Biochemist: The target is the acyl carrier protein of Pseudomonas fluorescens.

Target sequence: MSGRGLMTRELIQKRVITVLGSHDKIPPEKLTLDSHFANDLGLNSLDVVEVMLAMEDEFGFEISDADAERLMCPSDIVQYIYDKEDIF

Starting nanobody: QVQLVESGGGLVQAGGSLRLSCAASGSIFGITFIGWYRQAPGKQRELVATILSGGTILYADSVKGRFTISRDNAKNTVYLQMNSLKPEDTAVYYCRHRIRRDGRLQSYWGQGTQVTVSS

Predicted structure:
Amino acid sequence: MSGRGLMTRELIQKRVITVLGSHDKIPPEKLTLDSHFANDLGLNSLDVVEVMLAMEDEFGFEISDADAERLMCPSDIVQYIYDKEDIF
Amino acid sequence: QVQLVESGGGLVQAGGSLRLSCAASGSIFGITFIGWYRQAPGKQRELVATILSGGTILYADSVKGRFTISRDNAKNTVYLQMNSLKPEDTAVYYCRHRIRRDGRLQSYWGQGTQVTVSS
């Protein structure tokens, strides 16, 4: 029962940061949990779509367009996935 | 399953135009993403145009104003109209559909179509 289909916040953080760190337009020296995708990392709207697609591919569930518009930094994504994992 | 077949690539002079097609066969209900990617030799595959699930269309800055993505639902076909082509647009172009099926997301890719733009 314990651990079946559930992830800790710490594991989600590690997976999110790993995926983002492999993105060719994200400077690794600027990547933190609170780095704003547009303002701090310099990503445009299409780059953010690519980030969200990569997250969906990594975690296996859809991030709606409306929800994606509210995810501004890696910690927002971590919280979103944590909330979705809890439901699922 | 779903199969995607790209067509319309070829050799064209700089300033010319091409229209790529991506025909889907099989069941495509539940599409959550449609996009065109390209991959130049020695480079990573990059997303250049997409239609989001809500109908919003986005383009890479390098192609904005020159490329137009569209879809014909009756033919299960997605198009990429490429105008004012430049040598730097030379790449293999791939279409991608992502579909929610049985509670899971699955991505399908075409085989690719070569676009070569000569100066």

Structural biologist: Every structure and binding outcome here is a prediction from modeled complexes, not a measurement.

Biochemist: Numbering each chain sequentially, the first mutant has Ser53→Lys and Gly54→Ser in the nanobody's CDR2. Both original residues hydrogen-bond to target Asp65. What is the expected effect?

Structural biologist: It is expected to enhance binding, so both substitutions carry forward. Lys53 keeps a backbone bond to Asp65 and forms a salt bridge with target Glu62, while Ser54 holds Asp65 through backbone and side chain. Framework Tyr37 also gains a bond to target Glu50. A cation and a hydroxyl plausibly suit this acidic surface, though their contributions aren't separated.

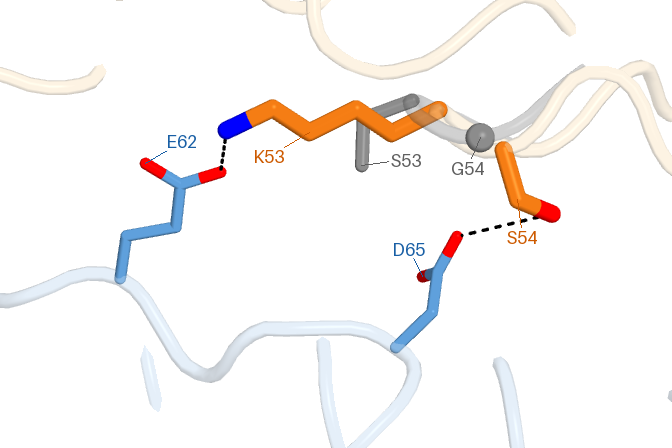
Ser53→Lys and Gly54→Ser near Glu62 and Asp65, with old side chains gray, new ones orange and target residues blue. Here and below, any dashes link polar atoms that lie close in one sampled model; some don't hold up in repeat predictions, and the text doesn't count them.

Biochemist: In CDR3, Arg96 pairs with target Asp57, and Arg98 with Glu56 and Asp57. Does Arg96→Thr with Arg98→Trp compromise binding?

Structural biologist: Yes, severely, by prediction. The mutant has no reliable docked arrangement, probably because neither replacement can balance those helical carboxylates.

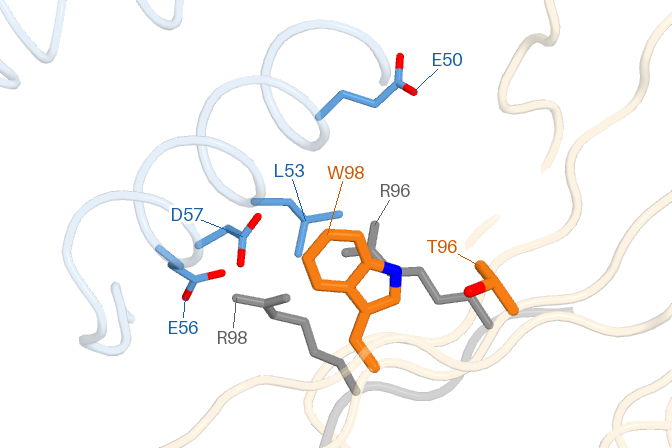
Arg96→Thr and Arg98→Trp near target Glu50, Leu53, Glu56 and Asp57.

Biochemist: CDR3's Arg100 forms a salt bridge with target Glu62. Which way does binding move with Arg100→His?

Structural biologist: Upward in the model, making this the best design so far. His100 hydrogen-bonds to Glu62 instead. With Lys53 already pairing with that glutamate, a compact polar ring may fit better than another long cation.

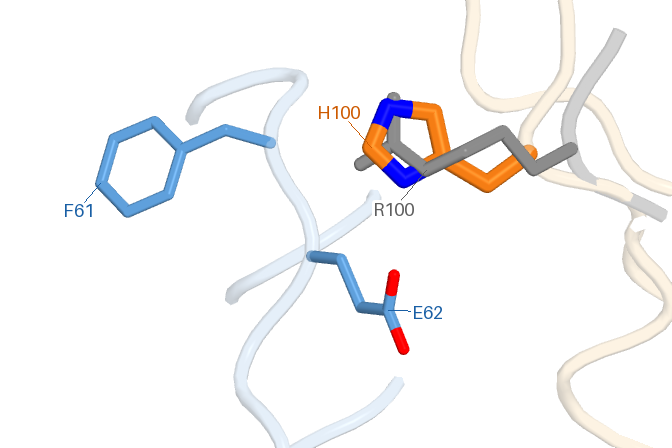
Arg100→His near target Phe61 and Glu62.

Biochemist: CDR1's Phe33 rests against target Val49 and Leu53, Lys53 pairs with Glu62, and Arg96 with Asp57. Is combining Phe33→Ile, Lys53→Asn and Arg96→Lys beneficial, detrimental or neutral?

Structural biologist: Detrimental, the prediction says. Lys96 keeps the salt bridge, but Ile33 loses steady contact and Asn53 retains only its backbone bond to Asp65. His100 also loses its bond to Glu62. New contacts elsewhere apparently don't compensate, and no single substitution can be blamed.

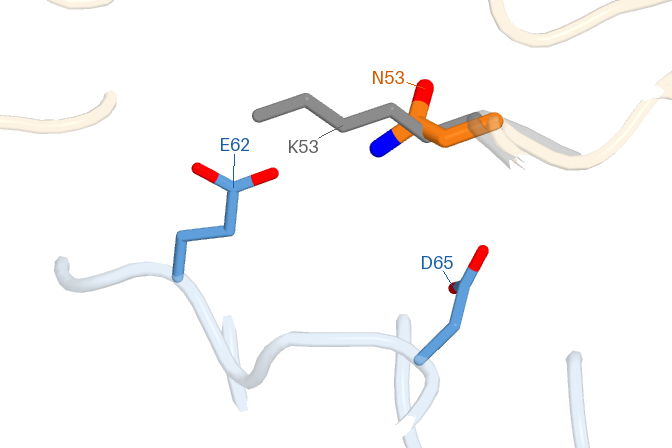
Lys53→Asn near target Glu62 and Asp65.

Biochemist: CDR2's Leu58 touches target Ser45 and Leu46. Arg98 lies against target Leu53, bonds to its backbone, and pairs with Glu56 and Asp57. What's the outcome of Leu58→Val with Arg98→Gln?

Structural biologist: A large predicted reduction. Val58 reaches only Leu46, and Gln98 merely hydrogen-bonds to Glu56. I suspect the lost charge, although the shorter valine could contribute.

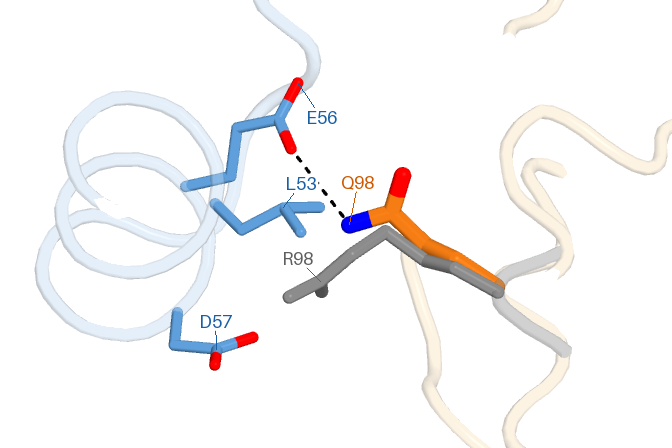
Arg98→Gln near target Leu53, Glu56 and Asp57.

Biochemist: Lys53 and His100 both engage target Glu62. What should we expect from reverting them, with Lys53→Ser and His100→Arg?

Structural biologist: Diminished binding is expected. Arg100 regains its salt bridge and Ser53 bonds to Asp65, while Ser54 loses a bond there. That fits the earlier preference for histidine at 100, though both positions change here.

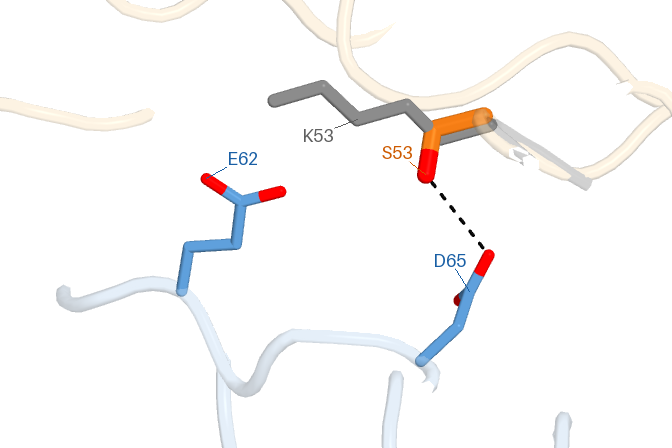
Lys53→Ser near target Glu62 and Asp65.

Biochemist: Does Phe33→Ile with Arg96→Lys compromise binding when Lys53 stays? Again, Phe33 covers target Val49 and Leu53, and Arg96 pairs with Asp57.

Structural biologist: Yes, the model has it binding less well, so this pair is costly even without Asn53. Lys96 still reaches Asp57, but Ile33 comes away from the target, and neighboring Ile34 touches Leu53 instead. The aromatic ring may cover that hydrophobic patch better, though an effect of Lys96 can't be excluded.

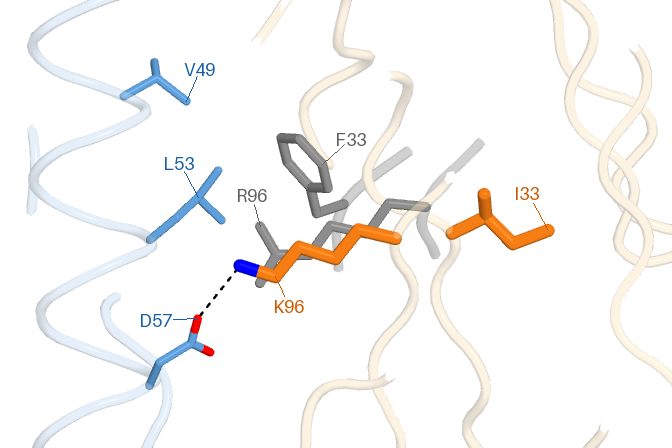
Phe33→Ile and Arg96→Lys near target Val49, Leu53 and Asp57.

Biochemist: CDR3's Leu105 sits against target Glu56 and Phe61, while Ile34 in CDR1 and Gln106 in CDR3 make no lasting contact. Where does binding go with Ile34→Gln, Leu105→Phe and Gln106→His?

Structural biologist: Predicted binding goes up, and all three join the best design so far. Phe105 spreads across Glu56 and the Gly60, Phe61 and Glu62 loop. Arg96 now pairs with Glu50, and His100 bonds to Gly60's backbone. The broader ring is a plausible cause, but Gln34 and His106, still without steady contacts, could act indirectly.

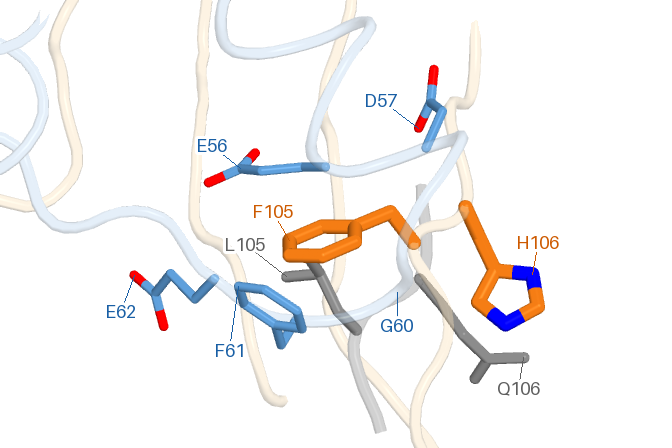
Leu105→Phe and Gln106→His near target Glu56, Asp57 and Gly60 through Glu62.

Biochemist: Lys53 now lies along target Glu62 and keeps that salt bridge. How would you label Lys53→Pro?

Structural biologist: Strongly detrimental, as modeled, with no dependable binding mode. Proline removes the backbone NH and restricts the chain, which may distort CDR2 beside Asp65.

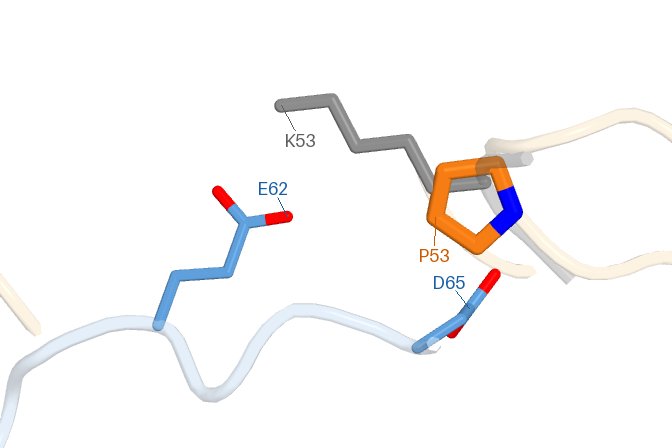
Lys53→Pro, laid onto the earlier design's pose, near target Glu62 and Asp65.

Biochemist: What comes of Arg98→Leu alone? The arginine still contacts target Leu53, Glu56 and Asp57.

Structural biologist: A large drop in predicted binding, and the complex can't be placed with confidence. Leucine offers hydrophobic bulk but neither salt bridges nor a side-chain hydrogen bond. Together with the tryptophan and glutamine mutants, this suggests that position 98 needs arginine's charge and reach.

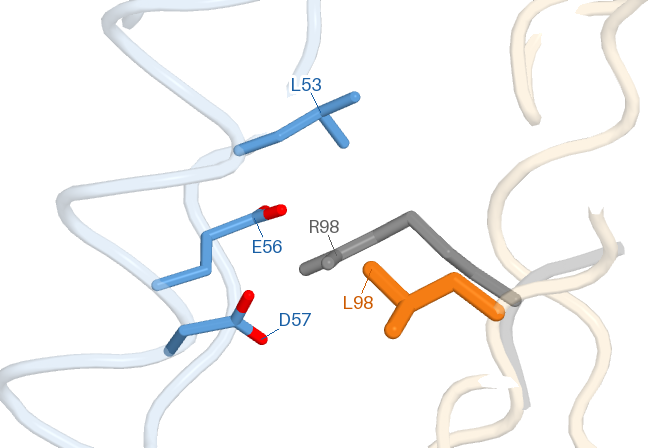
Arg98→Leu near target Leu53, Glu56 and Asp57.

Biochemist: And the expected effect of Arg96→Ala, given Arg96's salt bridge to target Glu50?

Structural biologist: It is expected to weaken binding greatly. Ala96 makes no stable contact, Tyr37 lets go of Glu50, and Arg98 loses its bond to target Leu53's backbone. Arg96 seems to support neighboring interactions as well as its own.

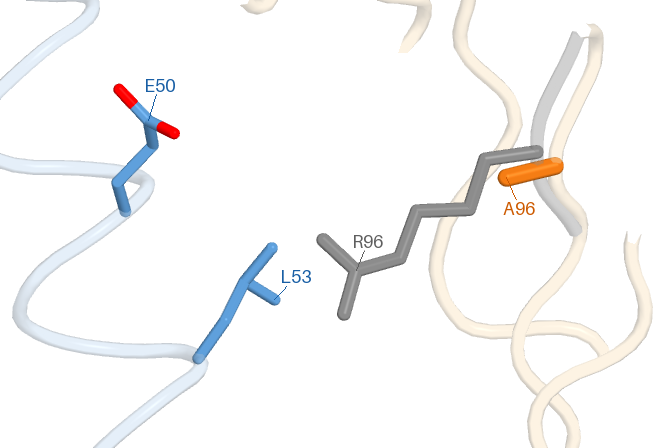
Arg96→Ala near target Glu50 and Leu53.

Biochemist: Phe105 covers target Glu56 and Gly60 through Glu62. Does Phe105→His compromise binding?

Structural biologist: Yes, it is predicted to. His105 touches the same residues and even adds a hydrogen bond to Phe61's backbone, so the contacts alone don't explain it. Perhaps this site favors a larger, less polar ring that is easier to strip of water.

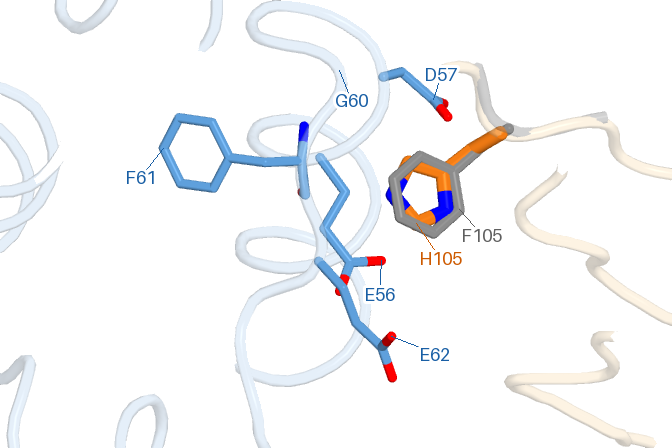
Phe105→His near target Glu56, Asp57 and Gly60 through Glu62.

Biochemist: Which direction does binding take with Lys53→Ser by itself, replacing the lysine paired with target Glu62?

Structural biologist: It stays about flat in the prediction, and Lys53 is retained. Ser53 only grazes Glu62 and Asp65, so the salt bridge appears dispensable here. That points toward Arg100 as the problem in the double reversion, although the background has since changed.

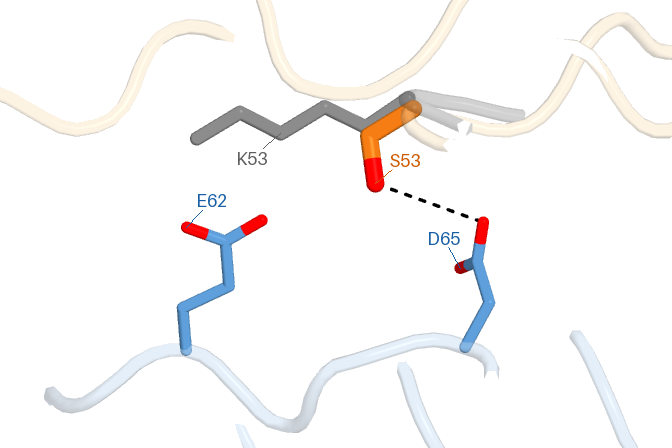
Lys53→Ser near target Glu62 and Asp65.

Biochemist: CDR1's Thr32 just brushes target Glu62. Is Thr32→Arg beneficial, detrimental or neutral?

Structural biologist: Detrimental in the model. Arg32 forms salt bridges with Glu56, Glu62 and Asp65 and bonds to Ile63's backbone, while His100 loses its bond to Gly60. The new contacts don't account for the decline. Possibly the arginine crowds carboxylates that already have partners.

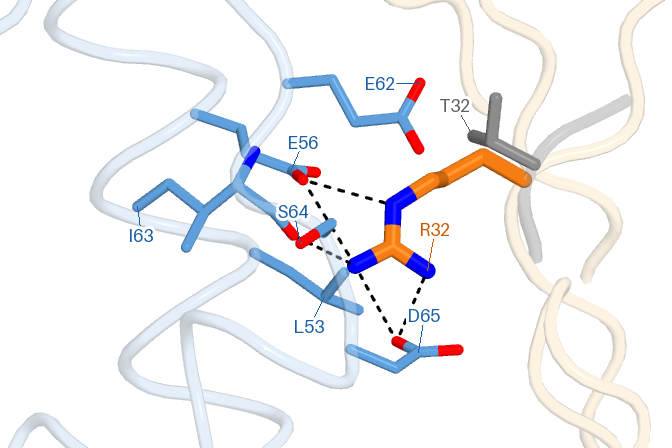
Thr32→Arg near target Leu53, Glu56 and Glu62 through Asp65.

Biochemist: What's the outcome of Lys53→His, again at the lysine that meets target Glu62?

Structural biologist: No meaningful predicted shift, so lysine stays. His53 rests against Glu62 and hydrogen-bonds to it. Since serine also serves, the harm from proline probably involves the backbone more than the charge.

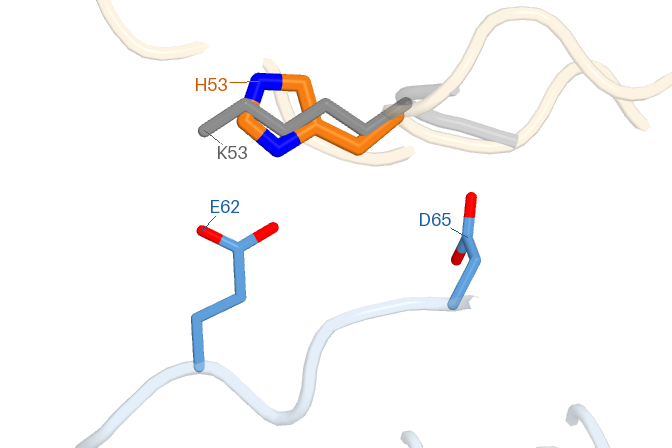
Lys53→His near target Glu62 and Asp65.

Biochemist: Tyr59, in CDR2, makes only glancing contact with target Leu46. What effect is expected from Tyr59→Trp?

Structural biologist: Weaker binding is expected. Trp59 gets no better hold on Leu46, while Leu52 loses target Val49 and Ser54 loses its hydrogen bonds to Asp65. The larger ring may shift CDR2.

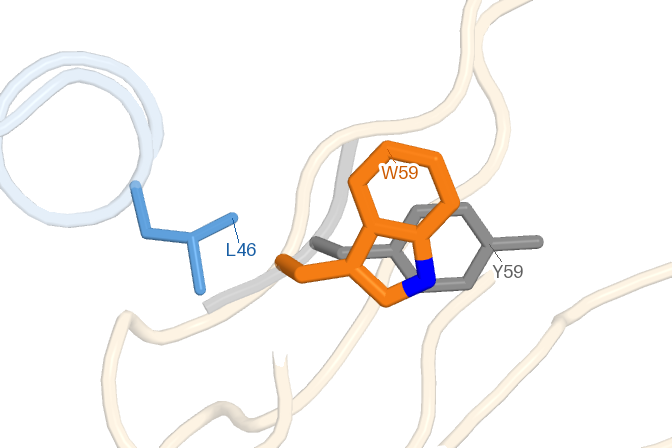
Tyr59→Trp near target Leu46.

Biochemist: CDR2's Leu52 nestles against target Val49 and Asp65. Does Leu52→Arg compromise binding?

Structural biologist: No, it is predicted to roughly match the best design so far, which keeps leucine. Arg52 gains a salt bridge with Asp65, and binder Thr56 bonds there too, but the Val49 contact goes and Ser54's grip loosens. It looks like an even trade.

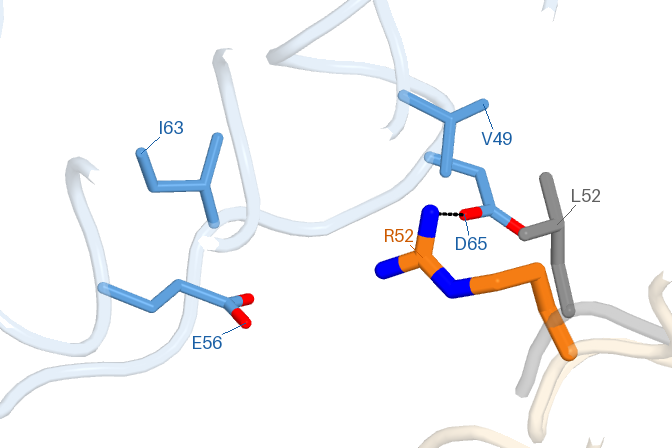
Leu52→Arg near target Val49, Glu56, Ile63 and Asp65.

Biochemist: Phe33 touches target Leu53, Leu52 touches Val49 and Asp65, and Phe105 covers Glu56 and the nearby loop. Which way does binding go with Phe33→Glu, Leu52→Ile and Phe105→Lys?

Structural biologist: Sharply downward, by prediction, with no convincing complex. Charges replace both aromatic rings, and Glu33 brings negative charge to an acidic face. Either could hurt, and isoleucine's share is unknown.

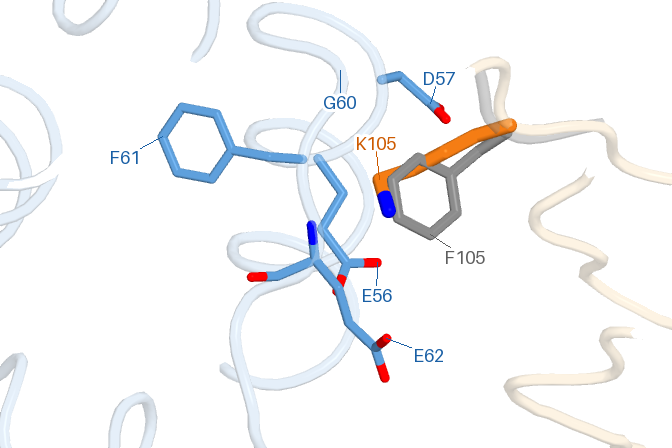
Phe105→Lys, laid onto the earlier design's pose, near target Glu56, Asp57 and Gly60 through Glu62.

Biochemist: Ser54 hydrogen-bonds to target Asp65, and Phe105 spans Glu56 and Gly60 through Glu62. What label fits Ser54→Thr with Phe105→Leu?

Structural biologist: Highly detrimental, as computed. Thr54 touches Asp65 without bonding to it, and Leu105 misses Gly60. Tyr37 and Arg96 both leave Glu50, the arginine returning to Asp57. The whole binder may sit differently, and either substitution could be responsible.

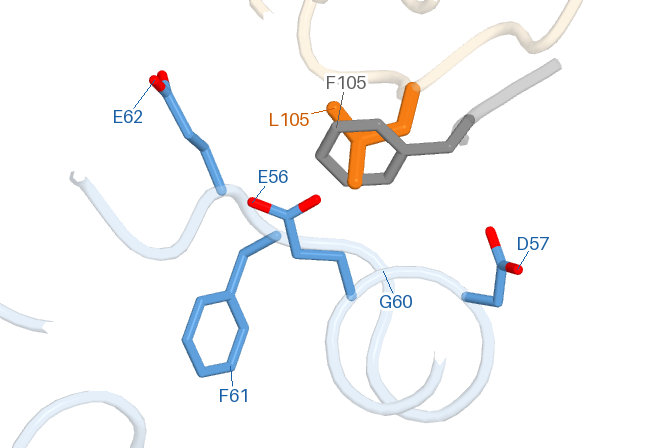
Phe105→Leu near target Glu56, Asp57 and Gly60 through Glu62.

Biochemist: Which design is best overall?

Structural biologist: The one carrying Ile34→Gln, Ser53→Lys, Gly54→Ser, Arg100→His, Leu105→Phe and Gln106→His. It is predicted to bind far better than the start, with a confidently modeled interface.

Its sequence: QVQLVESGGGLVQAGGSLRLSCAASGSIFGITFQGWYRQAPGKQRELVATILKSGTILYADSVKGRFTISRDNAKNTVYLQMNSLKPEDTAVYYCRHRIHRDGRFHSYWGQGTQVTVSS

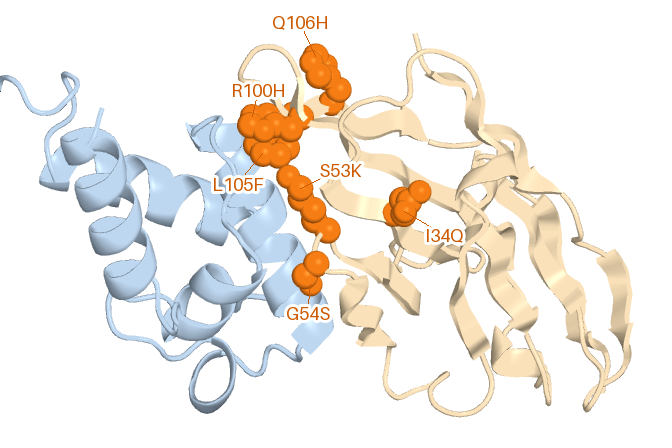
The final complex, with the target pale blue, the binder pale orange and side chains that differ from the start as orange spheres.

Biochemist: So what does this target want from a binder?

Structural biologist: The predictions favor arginines at binder positions 96 and 98, facing the helical carboxylates Glu50, Glu56 and Asp57, with Tyr37 also bonding to Glu50. They favor phenylalanine at 105 and histidine at 100 against the loop from Gly60 to Glu62, and a small hydroxyl side chain at 54 for Asp65, though that serine is never varied alone. In the model, Phe33, Leu47, Leu52 and Leu58 cover the hydrophobic stripe of target Leu46, Val49 and Leu53, and framework Gln44 bonds to Asp24.

Binder position 53 tolerates lysine, serine or histidine, and 52 accepts arginine. The predictions argue against uncharged residues at 96 or 98, proline at 53, histidine at 105 and tryptophan at 59. Acidic as the target is, they also disfavor arginine at 32 or 100, where salt bridges form yet modeled binding is weaker.